Designing a minibinder against ferrous iron transport protein A

The target is ferrous iron transport protein A from Chloroflexota.

Target sequence: MPFEEIFPLVQAAAGQEVRLVDINGGRRLTHRLVEMGLTPGVRFRILQNSGGPLLLAISDARIALGRGMADQMNVTVD

Starting binder sequence: SIEELAEKLFDIVVEKGGKEGNPEEVIRKEWRKVREKIPEDDEYFAQNIFLNFILKHLGSPELLDIAEKVFDEVKEEDQ

In silico complex, binder last:
């Protein structure tokens, strides 16, 4: 079980459950992601990552995340 | 606001994309107009809001992929 393997969200595979570790963007990006429910420590599942926007499941909601924003986020396998 | 611009983009795409049968071209044309009104640093935010409008109101995987493709292609035009 990898306990230190942190990797870019854009590399996560469909079906993986991950936890958000950090956001590399500035304060504005962080605020926007937090408003969407994406705060460091949150757990979510990758529904789709096949070259277009990522689709995520957070609790009971589905969220689309453009690859440009996802590229600034790091996760670990949960 | 960025949210208002993204919502207007979505409304136009729904109205004209269905009517003209070419949502890709409608998204491309209208996204170029939105880009002129916002700072470059805000483009990913606007794009993401638009993508979530598509997901929420249409649930169309095809349209999500088309939109991301258009955003990439328009970004590359800056080269």
């Amino acid at each position: 079980m990898p306990f230190e393997e942190i990797f870019p969200l854009v590399q996560a595979a469909a079906g993986q459950e991950v936890r958000l570790v950090d956001i590399n963007g500035g304060r504005r990006l962080t605020h926007r992601l937090v408003e969407m429910g994406l705060t460091p420590g949150v757990r979510f599942r990758i529904l789709q990552n096949s070259g277009g926007p990522l689709l995520l499941a957070i609790s009971d909601a589905r969220i689309a995340l453009g690859r440009g924003m996802a590229d600034q986020m790091n996760v670990t396998v949960d | 606001s960025i949210e208002e611009l993204a919502e207007k983009l979505f409304d136009i795409v729904v109205e004209k994309g269905g009517k003209e049968g070419n949502p890709e071209e409608v998204i491309r044309k209208e996204w170029r107009k939105v880009r002129e009104k916002i700072p470059e640093d805000d483009e990913y935010f606007a794009q993401n809001i638009f993508l979530n409008f598509i997901l929420k109101h249409l649930g169309s995987p095809e349209l999500l992929d088309i939109a991301e493709k258009v955003f990439d292609e328009v970004k590359e035009e800056d080269q």

All structures and binding outcomes here are computational predictions, and none has been measured.

Q: Trial 1 makes the change P61→K in the binder's helix 4, where the proline has no lasting contact with the target. How does it compare with the starting design?

A: It is predicted to bind better and becomes the baseline, the design on which further changes are made. K61 rests against target Q48, so its longer side chain probably helps by reaching a surface that proline cannot.

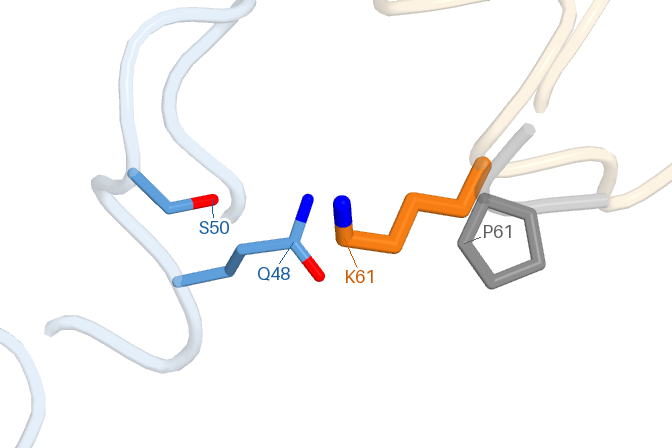
P61→K near target Q48 and S50, with the old side chain in gray, the new one in orange and target residues in blue. Throughout, dashed lines are the polar contacts of just the one model drawn; only those that persist from model to model count as bonds in the text.

Q: Trial 2 combines L51→R + K61→Q + L64→N. Binder L51, in helix 3, and L64, in helix 4, both lie against target P53, while K61 meets target Q48. What follows?

A: The result is a large predicted loss, and the baseline stays. No reliable bound arrangement emerges. Polar side chains probably suit the target's nonpolar proline ring less well than leucines do, but the effects of the three changes cannot be separated.

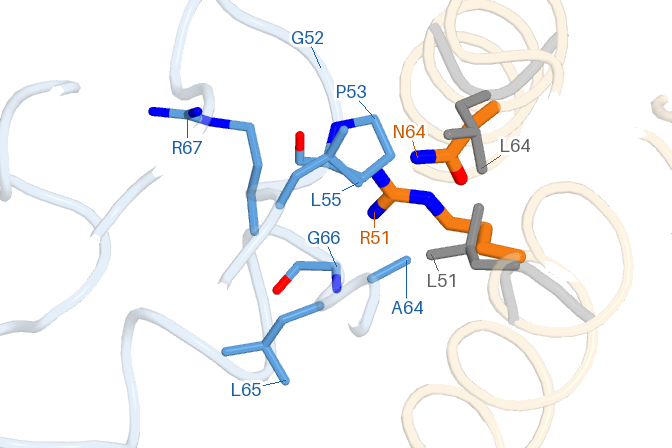
L51→R + L64→N laid onto the baseline's pose, beside target G52, P53, L55 and A64 through R67.

Q: Trial 3 is E68→K in helix 4. The glutamate touches target G52, P53 and R67 and hydrogen bonds to the R67 backbone. What does reversing its charge do?

A: The variant is predicted to bind far worse and is dropped. Its position on the target is uncertain. A positive lysine may be repelled by target R67, and its side chain cannot accept a hydrogen bond.

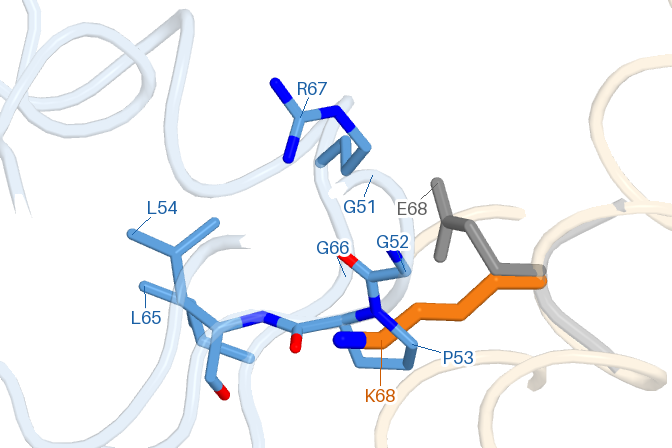
E68→K laid onto the baseline's pose, beside target G51 through L54 and L65 through R67.

Q: Trial 4 makes N52→V in helix 3. The asparagine sits against target A64 and hydrogen bonds to its backbone. How does valine fare?

A: It is computed to be strongly unfavorable, with no dependable pose, so N52 stays. Valine is similar in size but has no amide, which suggests that the bond to the target backbone matters. Its branched shape may also fit poorly.

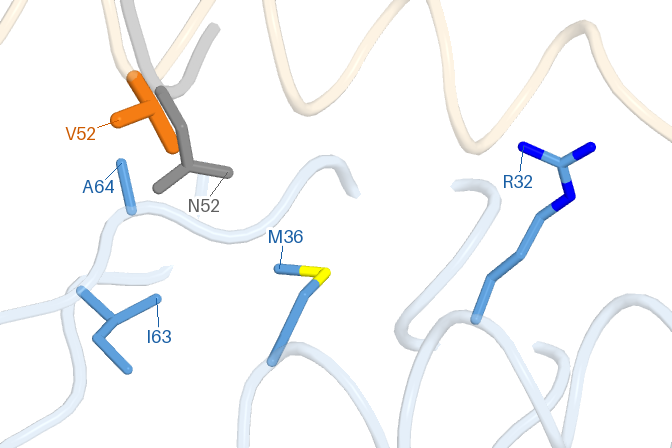
N52→V with target R32, M36, I63 and A64.

Q: Trial 5 joins D42→L + N48→Q + L55→S, all in helix 3. D42 forms a salt bridge with target R28. N48 touches target R32 and M69 and hydrogen bonds to R32 and the A64 backbone. Binder L55 nestles among target L55, R62, I63 and A64. What is the effect?

A: The set brings a large predicted loss and is discarded. The binder cannot be placed with confidence. Removing a charge, lengthening an amide side chain and shrinking a hydrophobic one could each contribute.

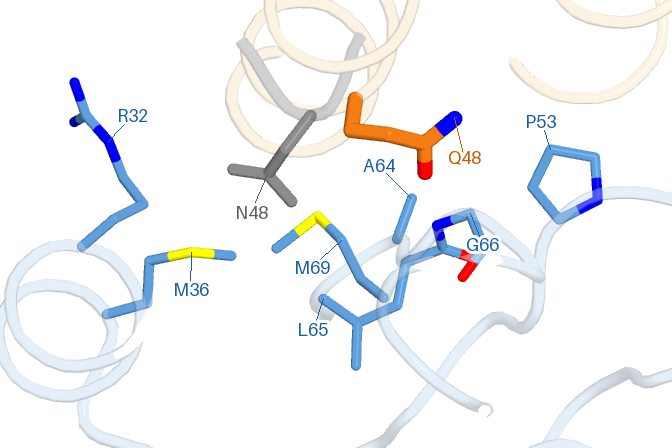
N48→Q with target R32, M36, P53, A64, L65, G66 and M69.

Q: Trial 6 is D65→T in helix 4, where the aspartate only grazes target G52 and P53. Does the change matter?

A: Yes, the variant is predicted to bind worse, and D65 is retained. Threonine brushes the same residues, so the contacts do not explain the result. One possibility is that a side chain branching next to the backbone suits the helix poorly.

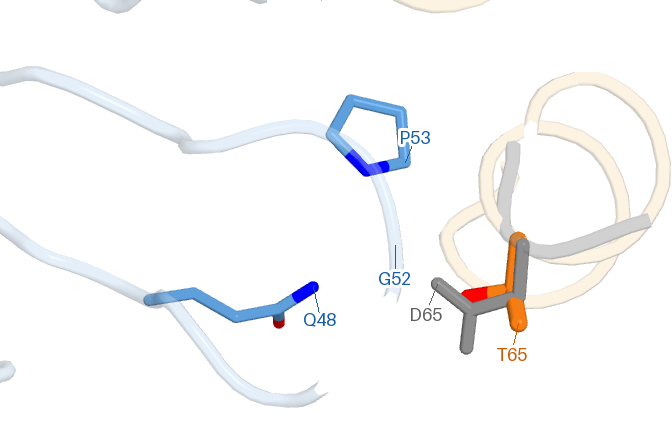
D65→T with target Q48, G52 and P53.

Q: Trial 7 makes Y44→L + L55→A + L64→M. In helix 3, Y44 covers target G68, M69 and Q72, and binder L55 meets target L55 and R62 through A64. In helix 4, L64 touches target P53. How do these nonpolar replacements do?

A: Together they are computed to be highly unfavorable and are not kept. No trustworthy pose is found. The smaller side chains at 44 and 55 may leave target surface uncovered, though no single change can be blamed.

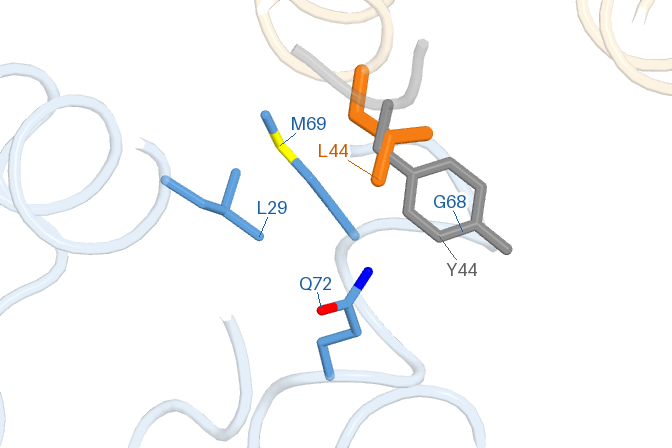
Y44→L with target L29, G68, M69 and Q72.

Q: Trial 8 makes L55→Y alone. This binder leucine lies on the target's strands, at L55, R62, I63 and A64. What happens with an aromatic ring there?

A: There is a predicted loss, so leucine remains. Tyrosine reaches the same target residues, while binder N48 loses its hydrogen bond to the target A64 backbone. The bulkier ring may shift how helix 3 sits.

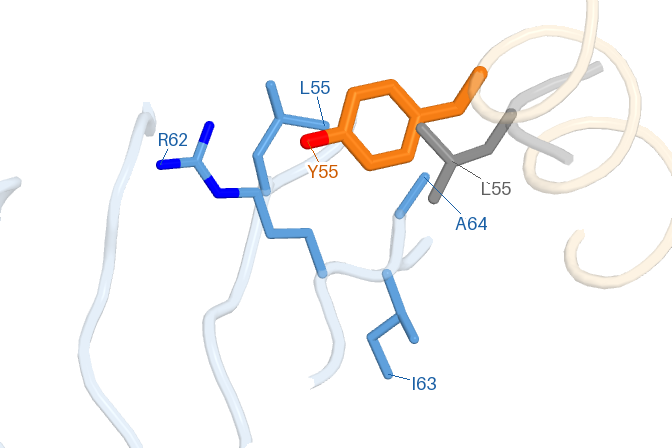
Binder L55→Y with target L55, R62, I63 and A64.

Q: Trial 9 combines F45→P + N48→M + L55→I in helix 3. F45 leans on target R28 and R32, N48 hydrogen bonds to target R32 and A64, and binder L55 covers the same strand patch. What is the outcome?

A: The variant is predicted to bind far worse and is set aside. P45 touches target R28 and L29. M48 meets target R32, L33, M36, L65 and M69 but lacks the hydrogen bonds, and I55 reaches only target L55. Elsewhere, binder E3 gains a salt bridge with target R32, and binder N52 meets target M36. These additions apparently cannot offset some mix of lost bonds, reduced strand packing and a proline straining the helix.

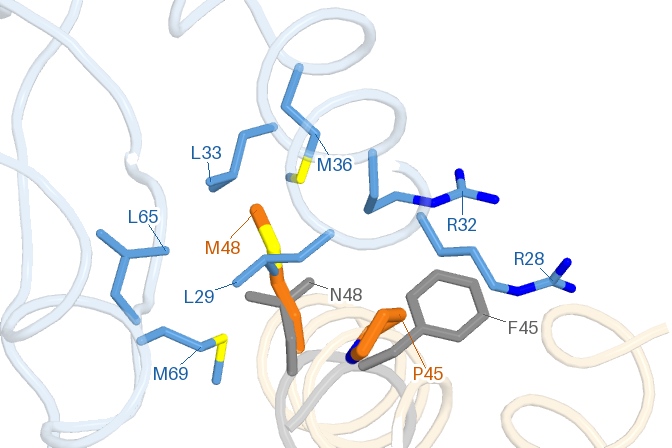
F45→P + N48→M with target R28, L29, R32, L33, M36, L65 and M69.

Q: Trial 10 is E68→Q. The glutamate lies along target G52, P53 and R67, bonded to the R67 backbone. What does removing its charge do?

A: It gives a predicted gain, and Q68 joins K61 in the baseline. Glutamine keeps those contacts and the hydrogen bond. Binder E3 gains a salt bridge with target R32, while binder N48 loses its bond to target A64. A neutral amide may be easier to tuck against the target than a charged group, which holds water more tightly.

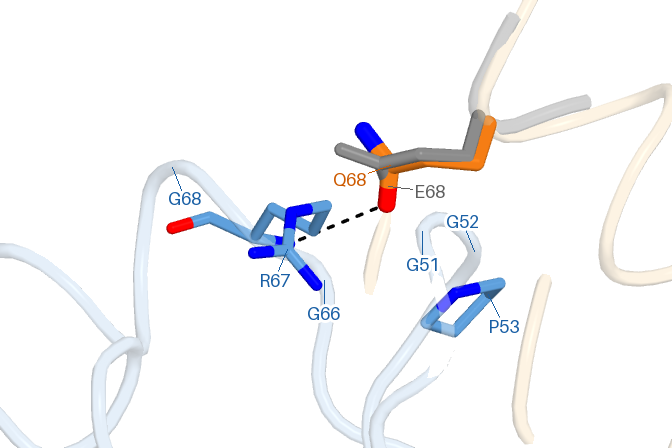
E68→Q with target G51 through P53 and G66 through G68.

Q: Trial 11 makes L55→I by itself. The binder leucine contacts target L55, R62, I63 and A64. How does its isomer compare?

A: Isoleucine causes a large predicted loss, with no reliable placement, and the baseline holds. The two residues match in size and are both hydrophobic, so shape is the likely cause. Isoleucine branches closer to the backbone and may not spread across this patch.

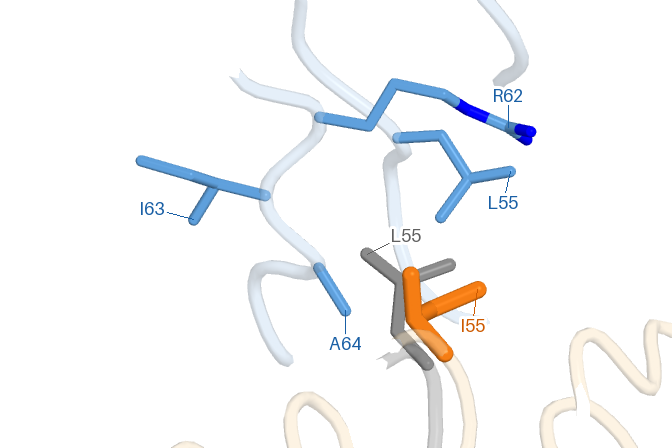
Binder L55→I with target L55, R62, I63 and A64.

Q: Trial 12 makes D65→N. In the current baseline, the aspartate lightly brushes target Q48, G52 and P53. What comes of swapping acid for amide?

A: Predicted binding is about the same, and the change is not adopted. N65 skims target G52 and P53, and binder E3 loses its salt bridge with target R32. Neither that bridge nor the charge at 65 seems essential.

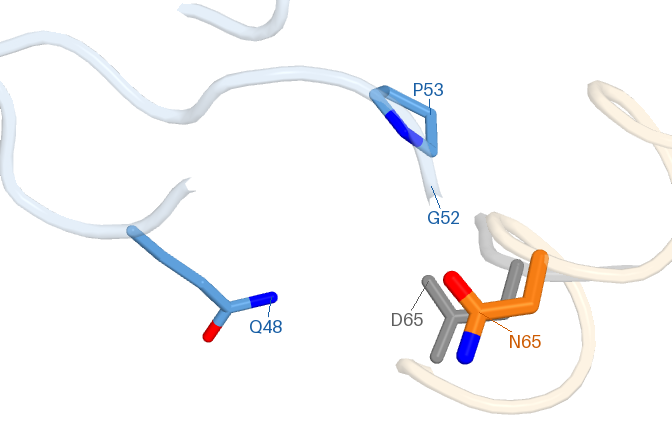
D65→N with target Q48, G52 and P53.

Q: Trial 13 joins L9→M + L51→F + F53→L. Binder L51 touches target P53, whereas L9 in helix 1 and F53 in helix 3 have no consistent target contact. How does the combination fare?

A: It is computed to be favorable, and all three changes enter the baseline. F51 reaches target G66 as well as P53. Binder M9 and L53 stay off the interface, and E3 loses its bridge to target R32. A broad ring against proline and glycine is a plausible reason, but the other two changes could act through the binder's fold.

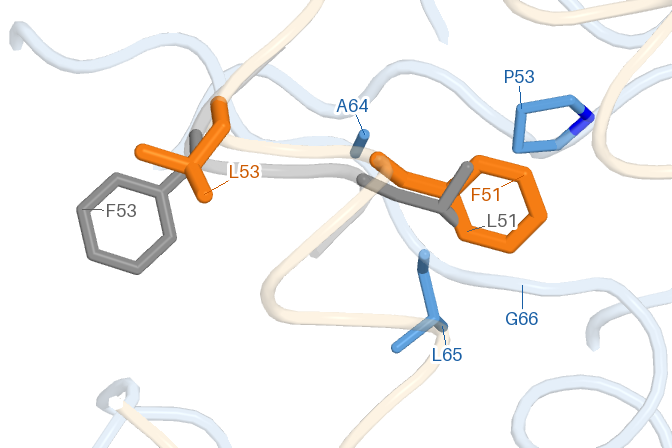
L51→F + F53→L with target P53, A64, L65 and G66.

Q: Trial 14 makes Y44→L + F51→L + Q68→M. Y44 rests on target G68, F51 on target P53 and G66, and Q68 on target G52, P53 and R67, with a bond to the R67 backbone. What results?

A: The variant is predicted to bind worse, leaving the baseline in place. L44 still meets target G68, but L51 loses target G66, and M68 loses target R67 along with the hydrogen bond. Binder N48 gives up target L65 and its bond to G66 for a bond to R32, while binder F45 picks up target R28 and L29. A looser hold around target G66 and R67 may be responsible, although no change is isolated.

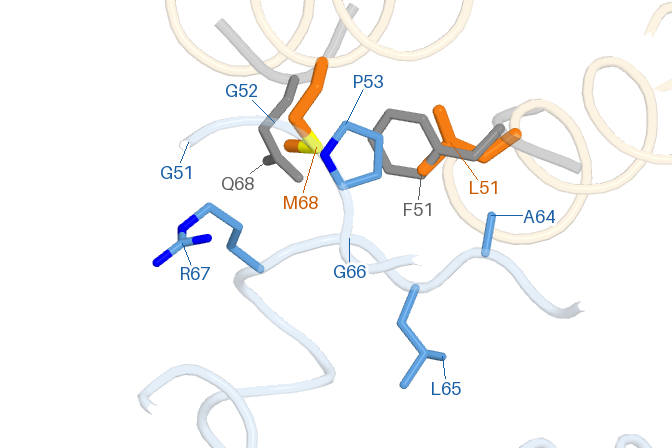
F51→L + Q68→M with target G51 through P53 and A64 through R67.

Q: Trial 15 is D65→Y, where the aspartate has only glancing contact with target G52 and P53. What does a much larger residue do?

A: The change is computed to be roughly neutral, so D65 stays. Tyrosine settles against target G51, but this contact at the rim appears to add little.

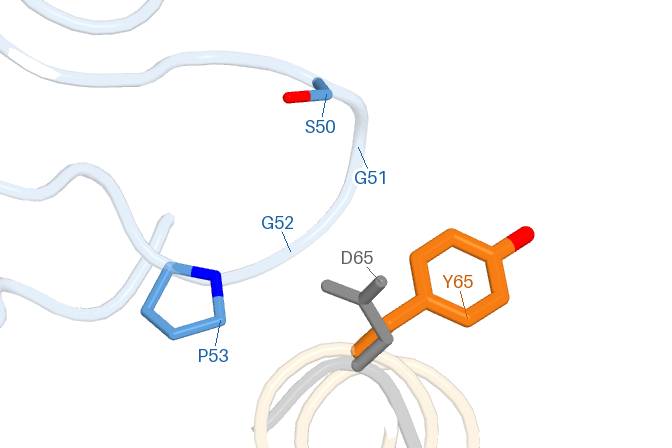
D65→Y with target S50, G51, G52 and P53.

Q: Trial 16 makes K61→P. The lysine now touches target Q48 and hydrogen bonds to target S50. How does the starting residue do in this setting?

A: Restoring it brings a predicted loss, and K61 is kept. Proline again makes no steady contact, supporting the idea that the reach of lysine is useful.

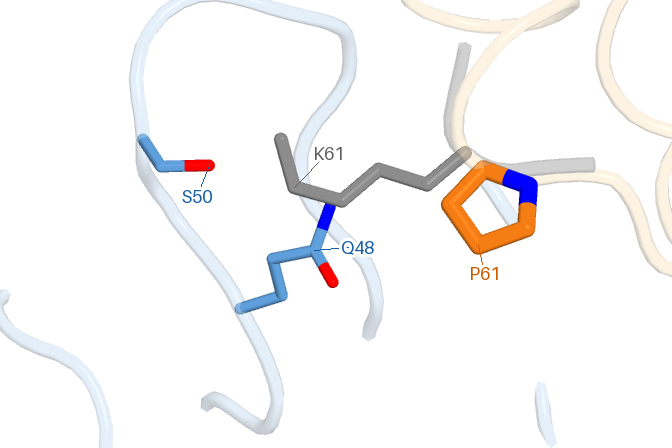
K61→P with target Q48 and S50.

Q: Trial 17 makes K61→Q, replacing the same lysine beside target Q48 and S50. Can a neutral polar side chain serve as well?

A: Glutamine is computed to be unfavorable, and the baseline stands. It hydrogen bonds to target Q48 but not S50, suggesting that the extra length or charged tip of lysine suits this site.

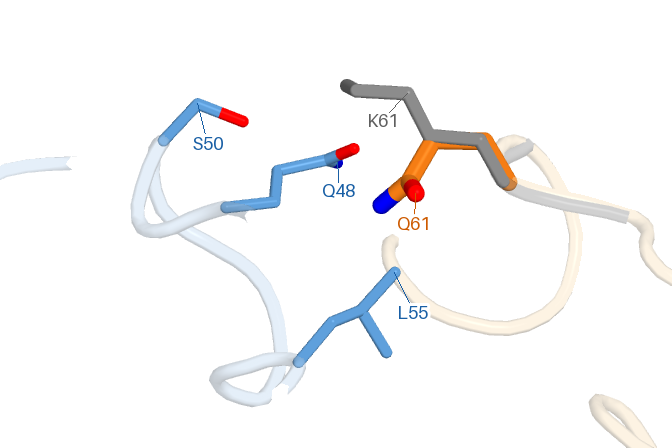
K61→Q with target Q48, S50 and L55.

The best design overall comes from trial 13 and carries L9→M + L51→F + F53→L + P61→K + E68→Q. It is predicted to bind far better than the start, and its interface is modelled with confidence.

Final binder sequence: SIEELAEKMFDIVVEKGGKEGNPEEVIRKEWRKVREKIPEDDEYFAQNIFFNLILKHLGSKELLDIAQKVFDEVKEEDQ

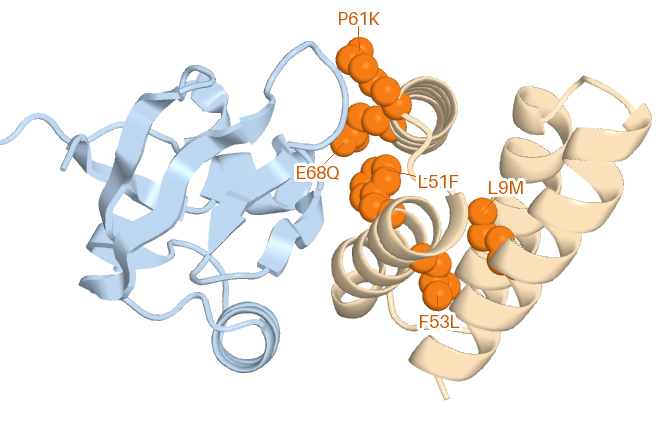
The whole final complex, with the target in pale blue, the binder in pale orange and side chains that differ from the start as orange spheres.

Against this target, the predictions favor amides that bond to the target backbone, surrounded by closely fitting hydrophobic side chains. Binder N48 bonds to target A64 and G66, N52 to target A64, and Q68 to target R67. Binder position 55 favors leucine on the target's strands, and position 61 favors lysine beside target Q48 and S50. Binder F51 and L64 cover target P53, Y44 lies on target G68, F45 meets target R32 and M69, and D42 pairs with target R28. The preferences at these five positions and at 48 are less certain, because they are changed only in groups.

The predictions argue against isoleucine or tyrosine at binder position 55, valine at 52, lysine at 68, and proline or glutamine at 61. Grouped changes also caution against small residues at 55, polar residues at 51 and 64, and proline within helix 3. Position 65 tolerates asparagine or tyrosine with no predicted gain, while threonine there is computed to be unfavorable.